The target is a nuclear transport factor 2 family protein from Rhizobiaceae. Its site is a mostly helical surface where small and hydrophobic side chains lie among charged ones, and the binder is a nanobody of 112 residues.

Target sequence: MSPITDGIRAAISARHYLMKEAFASGDPDLIANHYYTKDAWVFGDQDQTWKGSDAIRELYAGVVGTYTWTSKSERIVPMGDGAIEYVIGAIHPVDDAEPTSYKIVFGWVKQGDEWLCNTQMFGFGTHF

Starting nanobody: EVQLVESGGGLVQAGGSLRLSCVASGILLENRVMAWYRQPPGNERDWVATIFRSETDYADSVKGRFTVSRDNAKNTLYLQMNSLEPEDTATYYCWDLRNRIWGQGTLVTVSS

Predicted starting complex, target first:
């Protein structure tokens, strides 16, 4: 497995920081338009599926502004002009209730000078 | 219109220090992801540092020498650069992640 360059790490990290900003500002459009490709698919448990910007916007509309986001990158596997990333993510209620944790696999693709998520699978969990 | 204007660059001897500023207009920097990048002569832009609220992250090459900070009252982003080396010679840009906007850049030249 090739080492991760600062450039790849920074590009993927920038998307996770953008997610933090979107949650803090209550802005699901920031996620739908600047985190994901237009044709992205997101899959959850029990046949939950969100395809494309409109569906992904609605997925996040229920959580932005009332939760904050944290993530821990466990592994990044470069694959040509893209990468697979393994993440433990969590949404934290602003009222100190218990967070909800997810195991997430992101498929990142390069679009111009930016890296965006094209494919995502998540399930509940706190570790891989 | 969102505008970012960098300043504070110049010629400095190796081992010296500079503080760069990035003044923003058209947006508020509070609660916004901002970053510093640099472009060495004849090379691509390299990431330097990111800031969001109290969270900061740095490229390995500058960690411990550079500090990013923000003054919300002045709507200004800073990069304090210490222990400068000739390899730090570059045009430095601030970056607004949300709007995908660069400033015009400020040149830092570190002489040996």
């Amino acid at each position: 497995m090739s080492p991760i360059t600062d450039g790849i790490r920074a590009a993927i990290s920038a998307r996770h920081y953008l997610m933090k900003e979107a949650f803090a500002s209550g802005d699901p459009d920031l996620i739908a338009n600047h985190y994901y490709t237009k044709d992205a698919w997101v899959f959850g448990d029990q046949d939950q599926t969100w395809k494309g910007s409109d569906a992904i916007r609605e997925l996040y509309a229920g959580v932005v502004g009332t939760y904050t986001w944290t993530s821990k990158s466990e592994r990044i596997v470069p694959m040509g002009d893209g990468a697979i990333e393994y993440v433990i993510g969590a949404i934290h209620p602003v009222d100190d209730a218990e967070p909800t944790s997810y195991k997430i696999v992101f498929g990142w693709v390069k679009q111009g000078d930016e890296w965006l998520c094209n494919t995502q699978m998540f399930g509940f969990g706190t570790h891989f | 219109e969102v505008q970012l204007v960098e300043s504070g660059g110049g010629l400095v001897q190796a081992g010296g220090s500079l503080r760069l500023s990035c003044v923003a207009s058209g947006i508020l920097l509070e609660n916004r992801v901002m970053a510093w990048y640099r472009q060495p002569p004849g090379n691509e832009r390299d990431w330097v540092a990111t800031i969001f609220r109290s969270e900061t992250d740095y490229a390995d090459s500058v960690k411990g020498r550079f500090t990013v900070s923000r003054d919300n009252a002045k709507n200004t982003l800073y990069l304090q650069m210490n222990s400068l080396e000739p390899e730090d010679t570059a045009t430095y840009y601030c970056w607004d992640l949300r709007n995908r906007i660069w400033g015009q850049g400020t040149l830092v030249t570190v002489s040996s």

Every structure and every effect on binding described here is computed, not measured. Residues are numbered sequentially along each chain, not by an antibody scheme. Each round mutates the parent, meaning the best design so far.

## Round 1: R98P

Is predicted binding gained or reduced with R98P? Greatly reduced. In the parent, CDR3 Arg98 forms salt bridges with target Glu21 and Asp27 and rests against Leu30. With proline, the nanobody has no reliable placement. Losing the charge probably matters, though proline may also distort the loop.

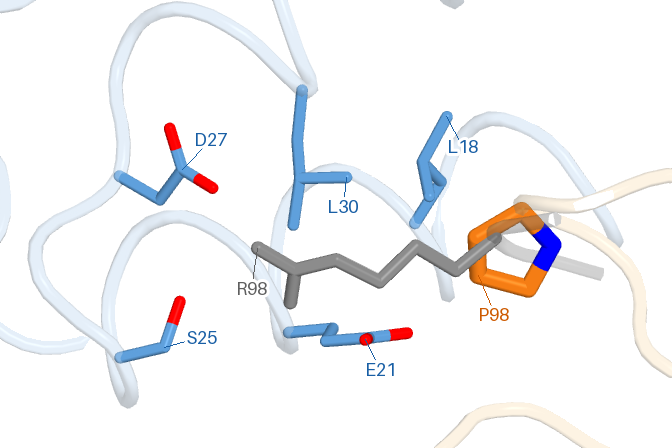
R98P beside target Glu21, Asp27 and Leu30, with the old side chain gray, the new one orange and target residues blue. These views use one predicted model apiece and draw its polar contacts as dashes; only those that persist from model to model count as bonds in the text.

## Round 2: T50S

Would the T50S variant be preferred over the parent for engaging the target? No, the parent is predicted to bind far better. Thr50 in CDR2 lies against target Tyr17. Serine keeps the hydroxyl but lacks a methyl group, and the binding pose becomes uncertain, suggesting that this position needs some bulk.

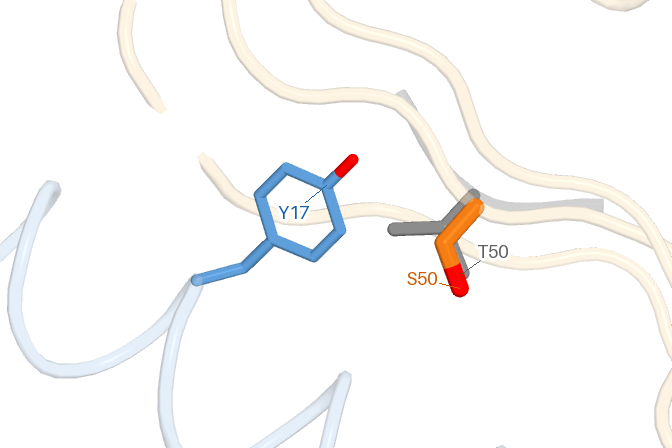
T50S beside target Tyr17.

## Round 3: F52Y

After the F52Y mutation, does predicted binding go down? No, it stays about level, and the parent is retained. Either ring at this CDR2 position contacts target Tyr17, Lys20 and Glu21. Tyrosine adds a hydrogen bond to the Glu21 backbone, and further contacts appear elsewhere, but these bring no clear benefit.

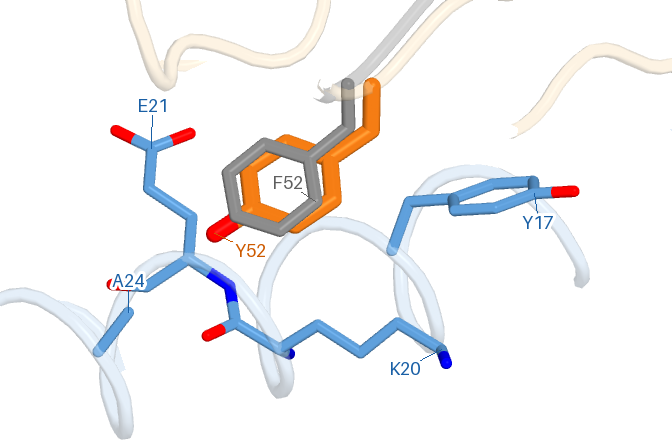
F52Y with target Tyr17, Lys20, Glu21 and Ala24.

## Round 4: E55M

E55M: keep or toss? Toss; modelled binding worsens sharply. Glu55 in CDR2 lies against target Lys20 and forms a salt bridge with it. Methionine is long but neutral, and the variant finds no convincing pose, so the charge pair appears important.

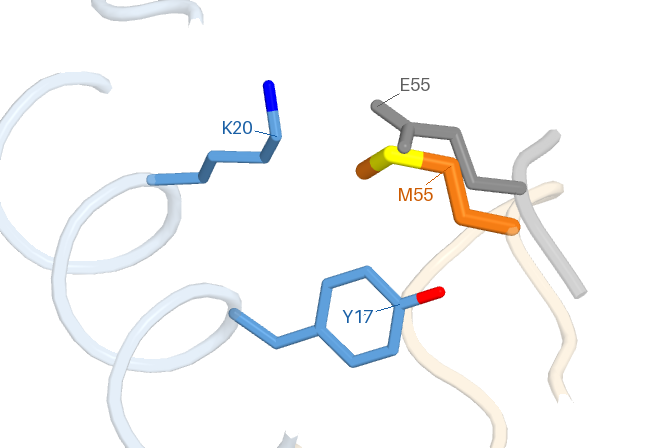
E55M with target Tyr17 and Lys20.

## Round 5: E55V

Is the E55V variant predicted to be a stronger or weaker binder than the parent? Much weaker. Valine is short, branched and nonpolar, so it cannot reproduce the salt bridge to target Lys20. Again the complex cannot be modelled with confidence.

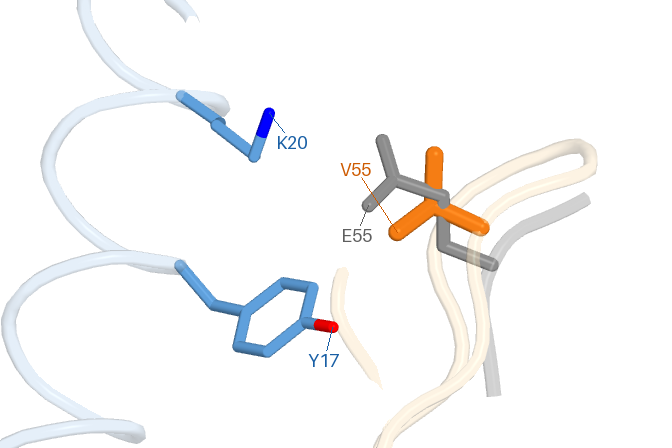
E55V with target Tyr17 and Lys20.

## Round 6: E55R

Is computed binding gained or reduced with E55R? Reduced, by a wide margin. Arginine puts a positive charge where the binder's glutamate pairs with target Lys20, and no dependable pose emerges. Repulsion may contribute, but the neutral replacements suggest that losing the acid is enough.

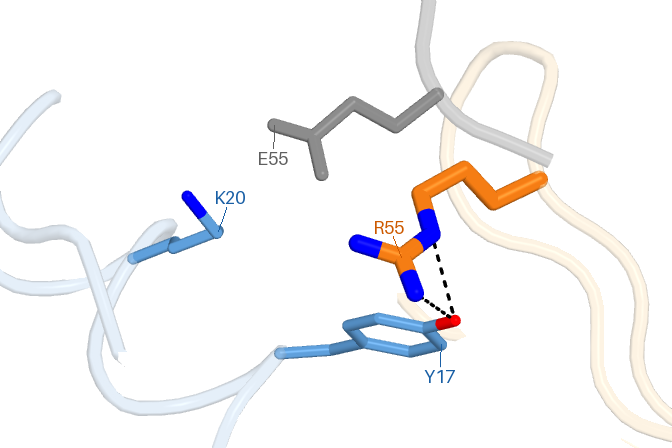
E55R with target Tyr17 and Lys20.

## Round 7: R32Q

Would the R32Q variant be preferred over the parent? No, the parent is expected to bind much better. Arg32 in CDR1 only grazes target Glu21, yet glutamine leaves the nanobody's placement in doubt. So slight a contact does not explain the loss, although longer-range charge attraction might.

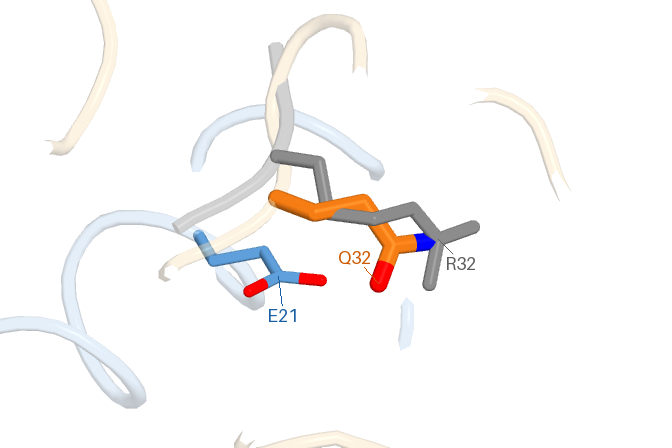
R32Q near target Glu21.

## Round 8: R100S

Does predicted binding fall after the R100S mutation? Yes, it falls, so the starting design remains the parent. CDR3 Arg100 forms a salt bridge with target Glu114 and a hydrogen bond with His34, touching both. Serine offers only a hydrogen bond to Glu114. Removing a positive charge near target Arg15 apparently does not make up the difference.

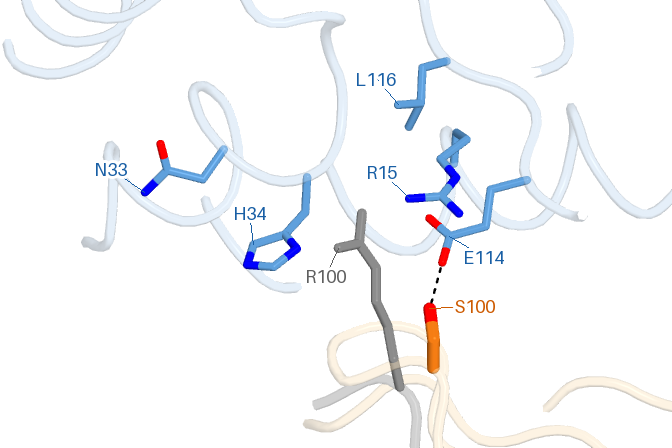
R100S with target Arg15, His34 and Glu114.

## Round 9: T50Y

T50Y: keep or toss? Keep; predicted binding improves, and this variant becomes the parent. Where threonine reaches only target Tyr17, tyrosine spreads over Ala10, Ser13, Ala14 and Tyr17 and hydrogen-bonds to the Ala10 backbone. The small side chains on this stretch of helix probably leave room for a ring. Elsewhere, binder Ala59 and Asp60 gain contacts with target Asp6, while binder Lys63 approaches the like-charged target Arg9.

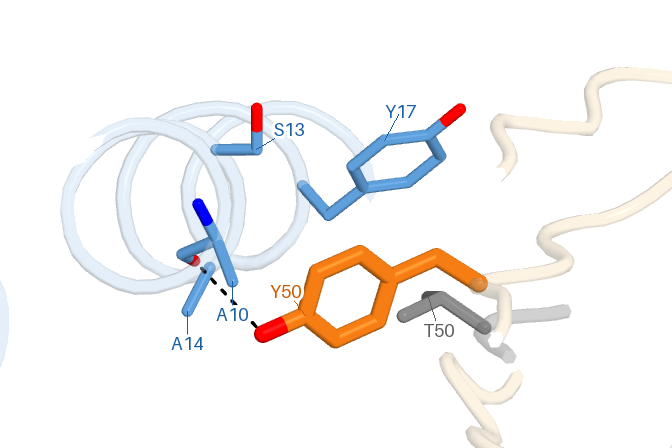
T50Y with target Ala10, Ser13, Ala14 and Tyr17.

## Round 10: L97V

Is the L97V variant a stronger or weaker binder than the parent? Neither; it is predicted to be about on par, and leucine stays. CDR3 Leu97 touches target Ala14 and Leu18, whereas the shorter valine reaches only Leu18. Binder Val33 meanwhile gains packing against target Glu21. This position's contact with Ala14 seems dispensable.

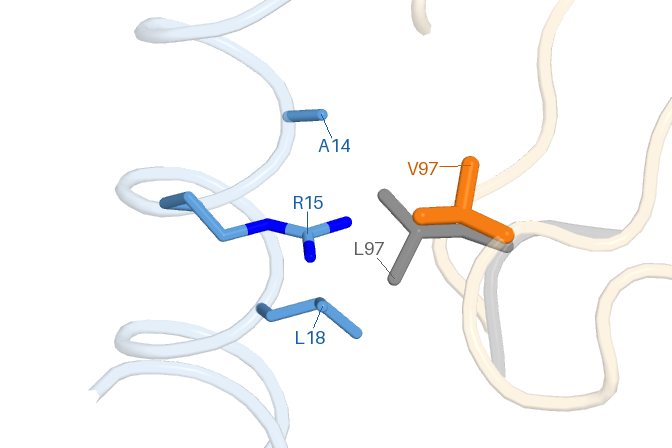
L97V with target Ala14, Arg15 and Leu18.

## Round 11: E55D

Is modelled binding gained or reduced with E55D? Gained, and Asp55 joins Tyr50 in the parent. Aspartate preserves the salt bridge to target Lys20, while its packing shifts from Lys20 to Tyr17. Binder Phe52 now reaches target Ala24 and binder Val33 rests against target Glu21, though binder Ala59 leaves target Asp6. The shorter acid may let CDR2 settle more snugly without giving up the charge.

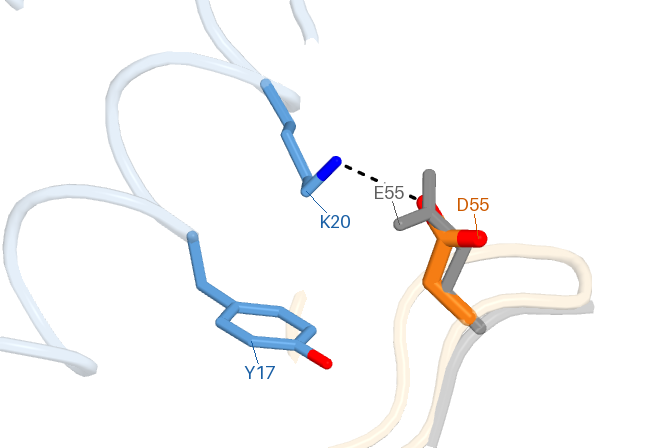
E55D with target Tyr17 and Lys20.

## Round 12: A59T

Would the A59T variant be preferred for engaging the target? No, the parent is computed to bind far better. Ala59 in CDR2 just brushes target Arg9. Threonine adds a hydrogen bond to target Asp6, but binder Val33 and Arg100 lose their packing against target Glu21 and Glu114, respectively. The local gain may come at the cost of shifting the wider interface.

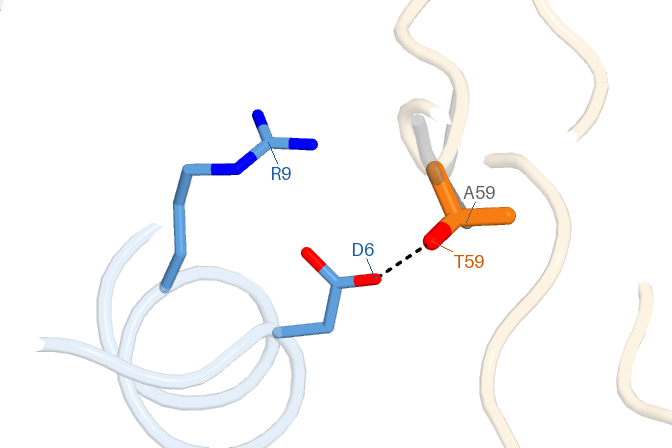
A59T with target Asp6 and Arg9.

## Round 13: F52Y

With Tyr50 and Asp55 now in the binder, does F52Y lower predicted binding? Yes, steeply. The parent's Phe52 contacts target Tyr17, Lys20, Glu21 and Ala24. Tyrosine loses Ala24 and lacks the hydrogen bond it makes in round 3. Perhaps the ring now sits too closely to accommodate a hydroxyl. A mutation tolerated in one parent can be costly in another.

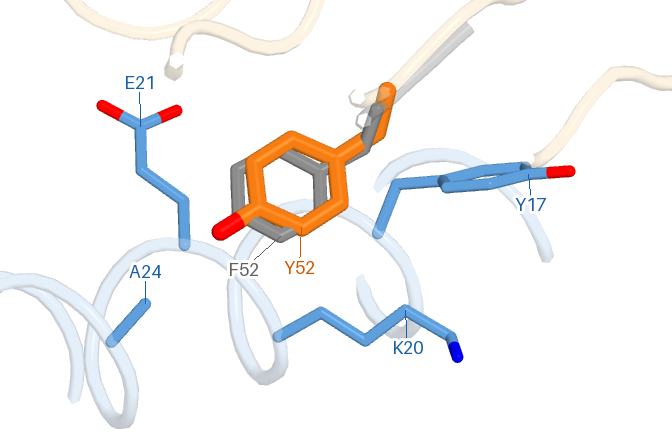
F52Y with target Tyr17, Lys20, Glu21 and Ala24.

## Round 14: R100L

R100L: keep or toss? Toss; expected binding is much worse. Arginine's salt bridge to target Glu114 and hydrogen bond to His34 disappear, and leucine makes no lasting contact with the target. Together with the serine result, this suggests that the spot calls for a polar partner, ideally a positive one.

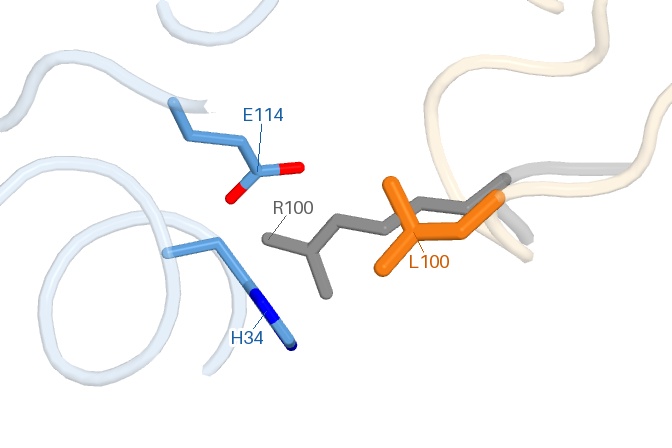
R100L with target His34 and Glu114.

## Round 15: F52S

Is the F52S variant predicted to bind more strongly or more weakly than the parent? Far more weakly. Serine removes the ring that covers target Tyr17, Lys20, Glu21 and Ala24, and no trustworthy pose remains. A small polar side chain probably cannot replace that broad packing surface.

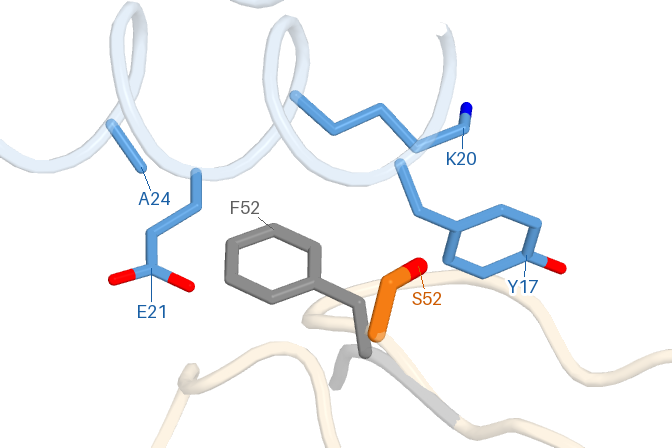
F52S, with the variant laid onto the parent's pose, beside target Tyr17, Lys20, Glu21 and Ala24.

## Round 16: I51T

Is predicted binding gained or reduced with I51T? Gained, and the mutation is carried forward. Both isoleucine and threonine at this CDR2 position make only marginal contact with target Tyr17. Binder Tyr50 loses its hydrogen bond to target Ala10, and binder Arg100 loses its hydrogen bond to target His34 and its packing against Glu114, though the salt bridge survives. These contacts do not explain the improvement.

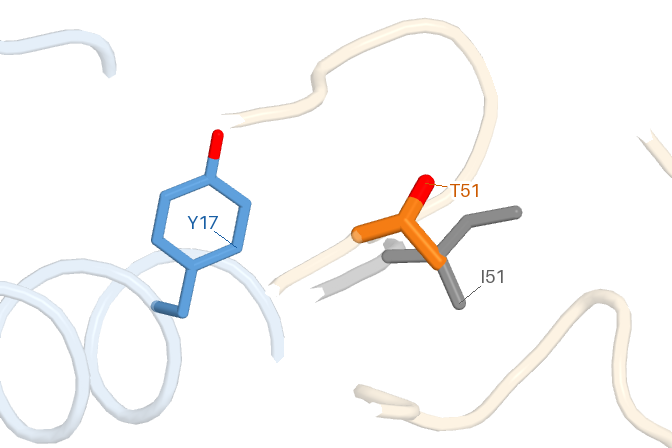
I51T near target Tyr17.

## What this target wants

The best design combines T50Y, I51T and E55D, all in CDR2. It is predicted to bind far better than the starting nanobody, and its interface is modelled with confidence.

Final nanobody: EVQLVESGGGLVQAGGSLRLSCVASGILLENRVMAWYRQPPGNERDWVAYTFRSDTDYADSVKGRFTVSRDNAKNTLYLQMNSLEPEDTATYYCWDLRNRIWGQGTLVTVSS

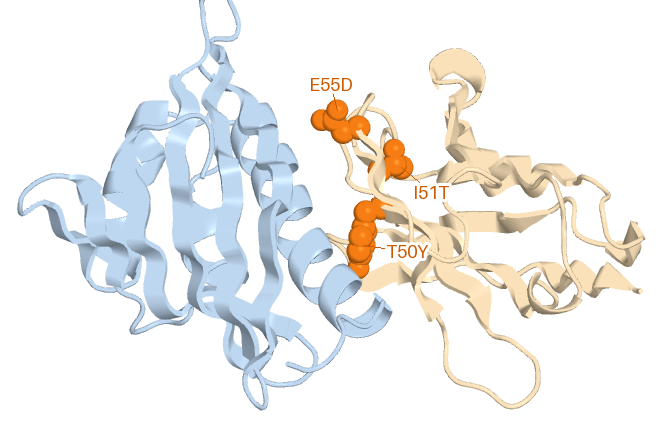
The final complex, with the target pale blue, the binder pale orange and the side chains that differ from the start as orange spheres.

The predictions favor aromatic packing around target Tyr17. Binder Tyr50 covers the small target residues Ala10, Ser13 and Ala14, while binder Phe52 extends across target Lys20, Glu21 and Ala24. Binder Val33 and Leu97 add nonpolar contact, with valine about as good at 97. Threonine is favored over isoleucine at binder position 51, for reasons that remain unclear.

Around this core, the predictions favor complementary charges: an acid at binder position 55, preferably aspartate, for target Lys20, and arginines at binder positions 32, 98 and 100. In the final model, Arg32 pairs with target Glu21, Arg98 with Glu21 and Asp27, and Arg100 with Glu114.

In the binder, the predictions argue against removing or reversing those charges, shrinking position 50 or 52 to serine, placing threonine at 59, and using tyrosine at 52 once Tyr50 and Asp55 are present.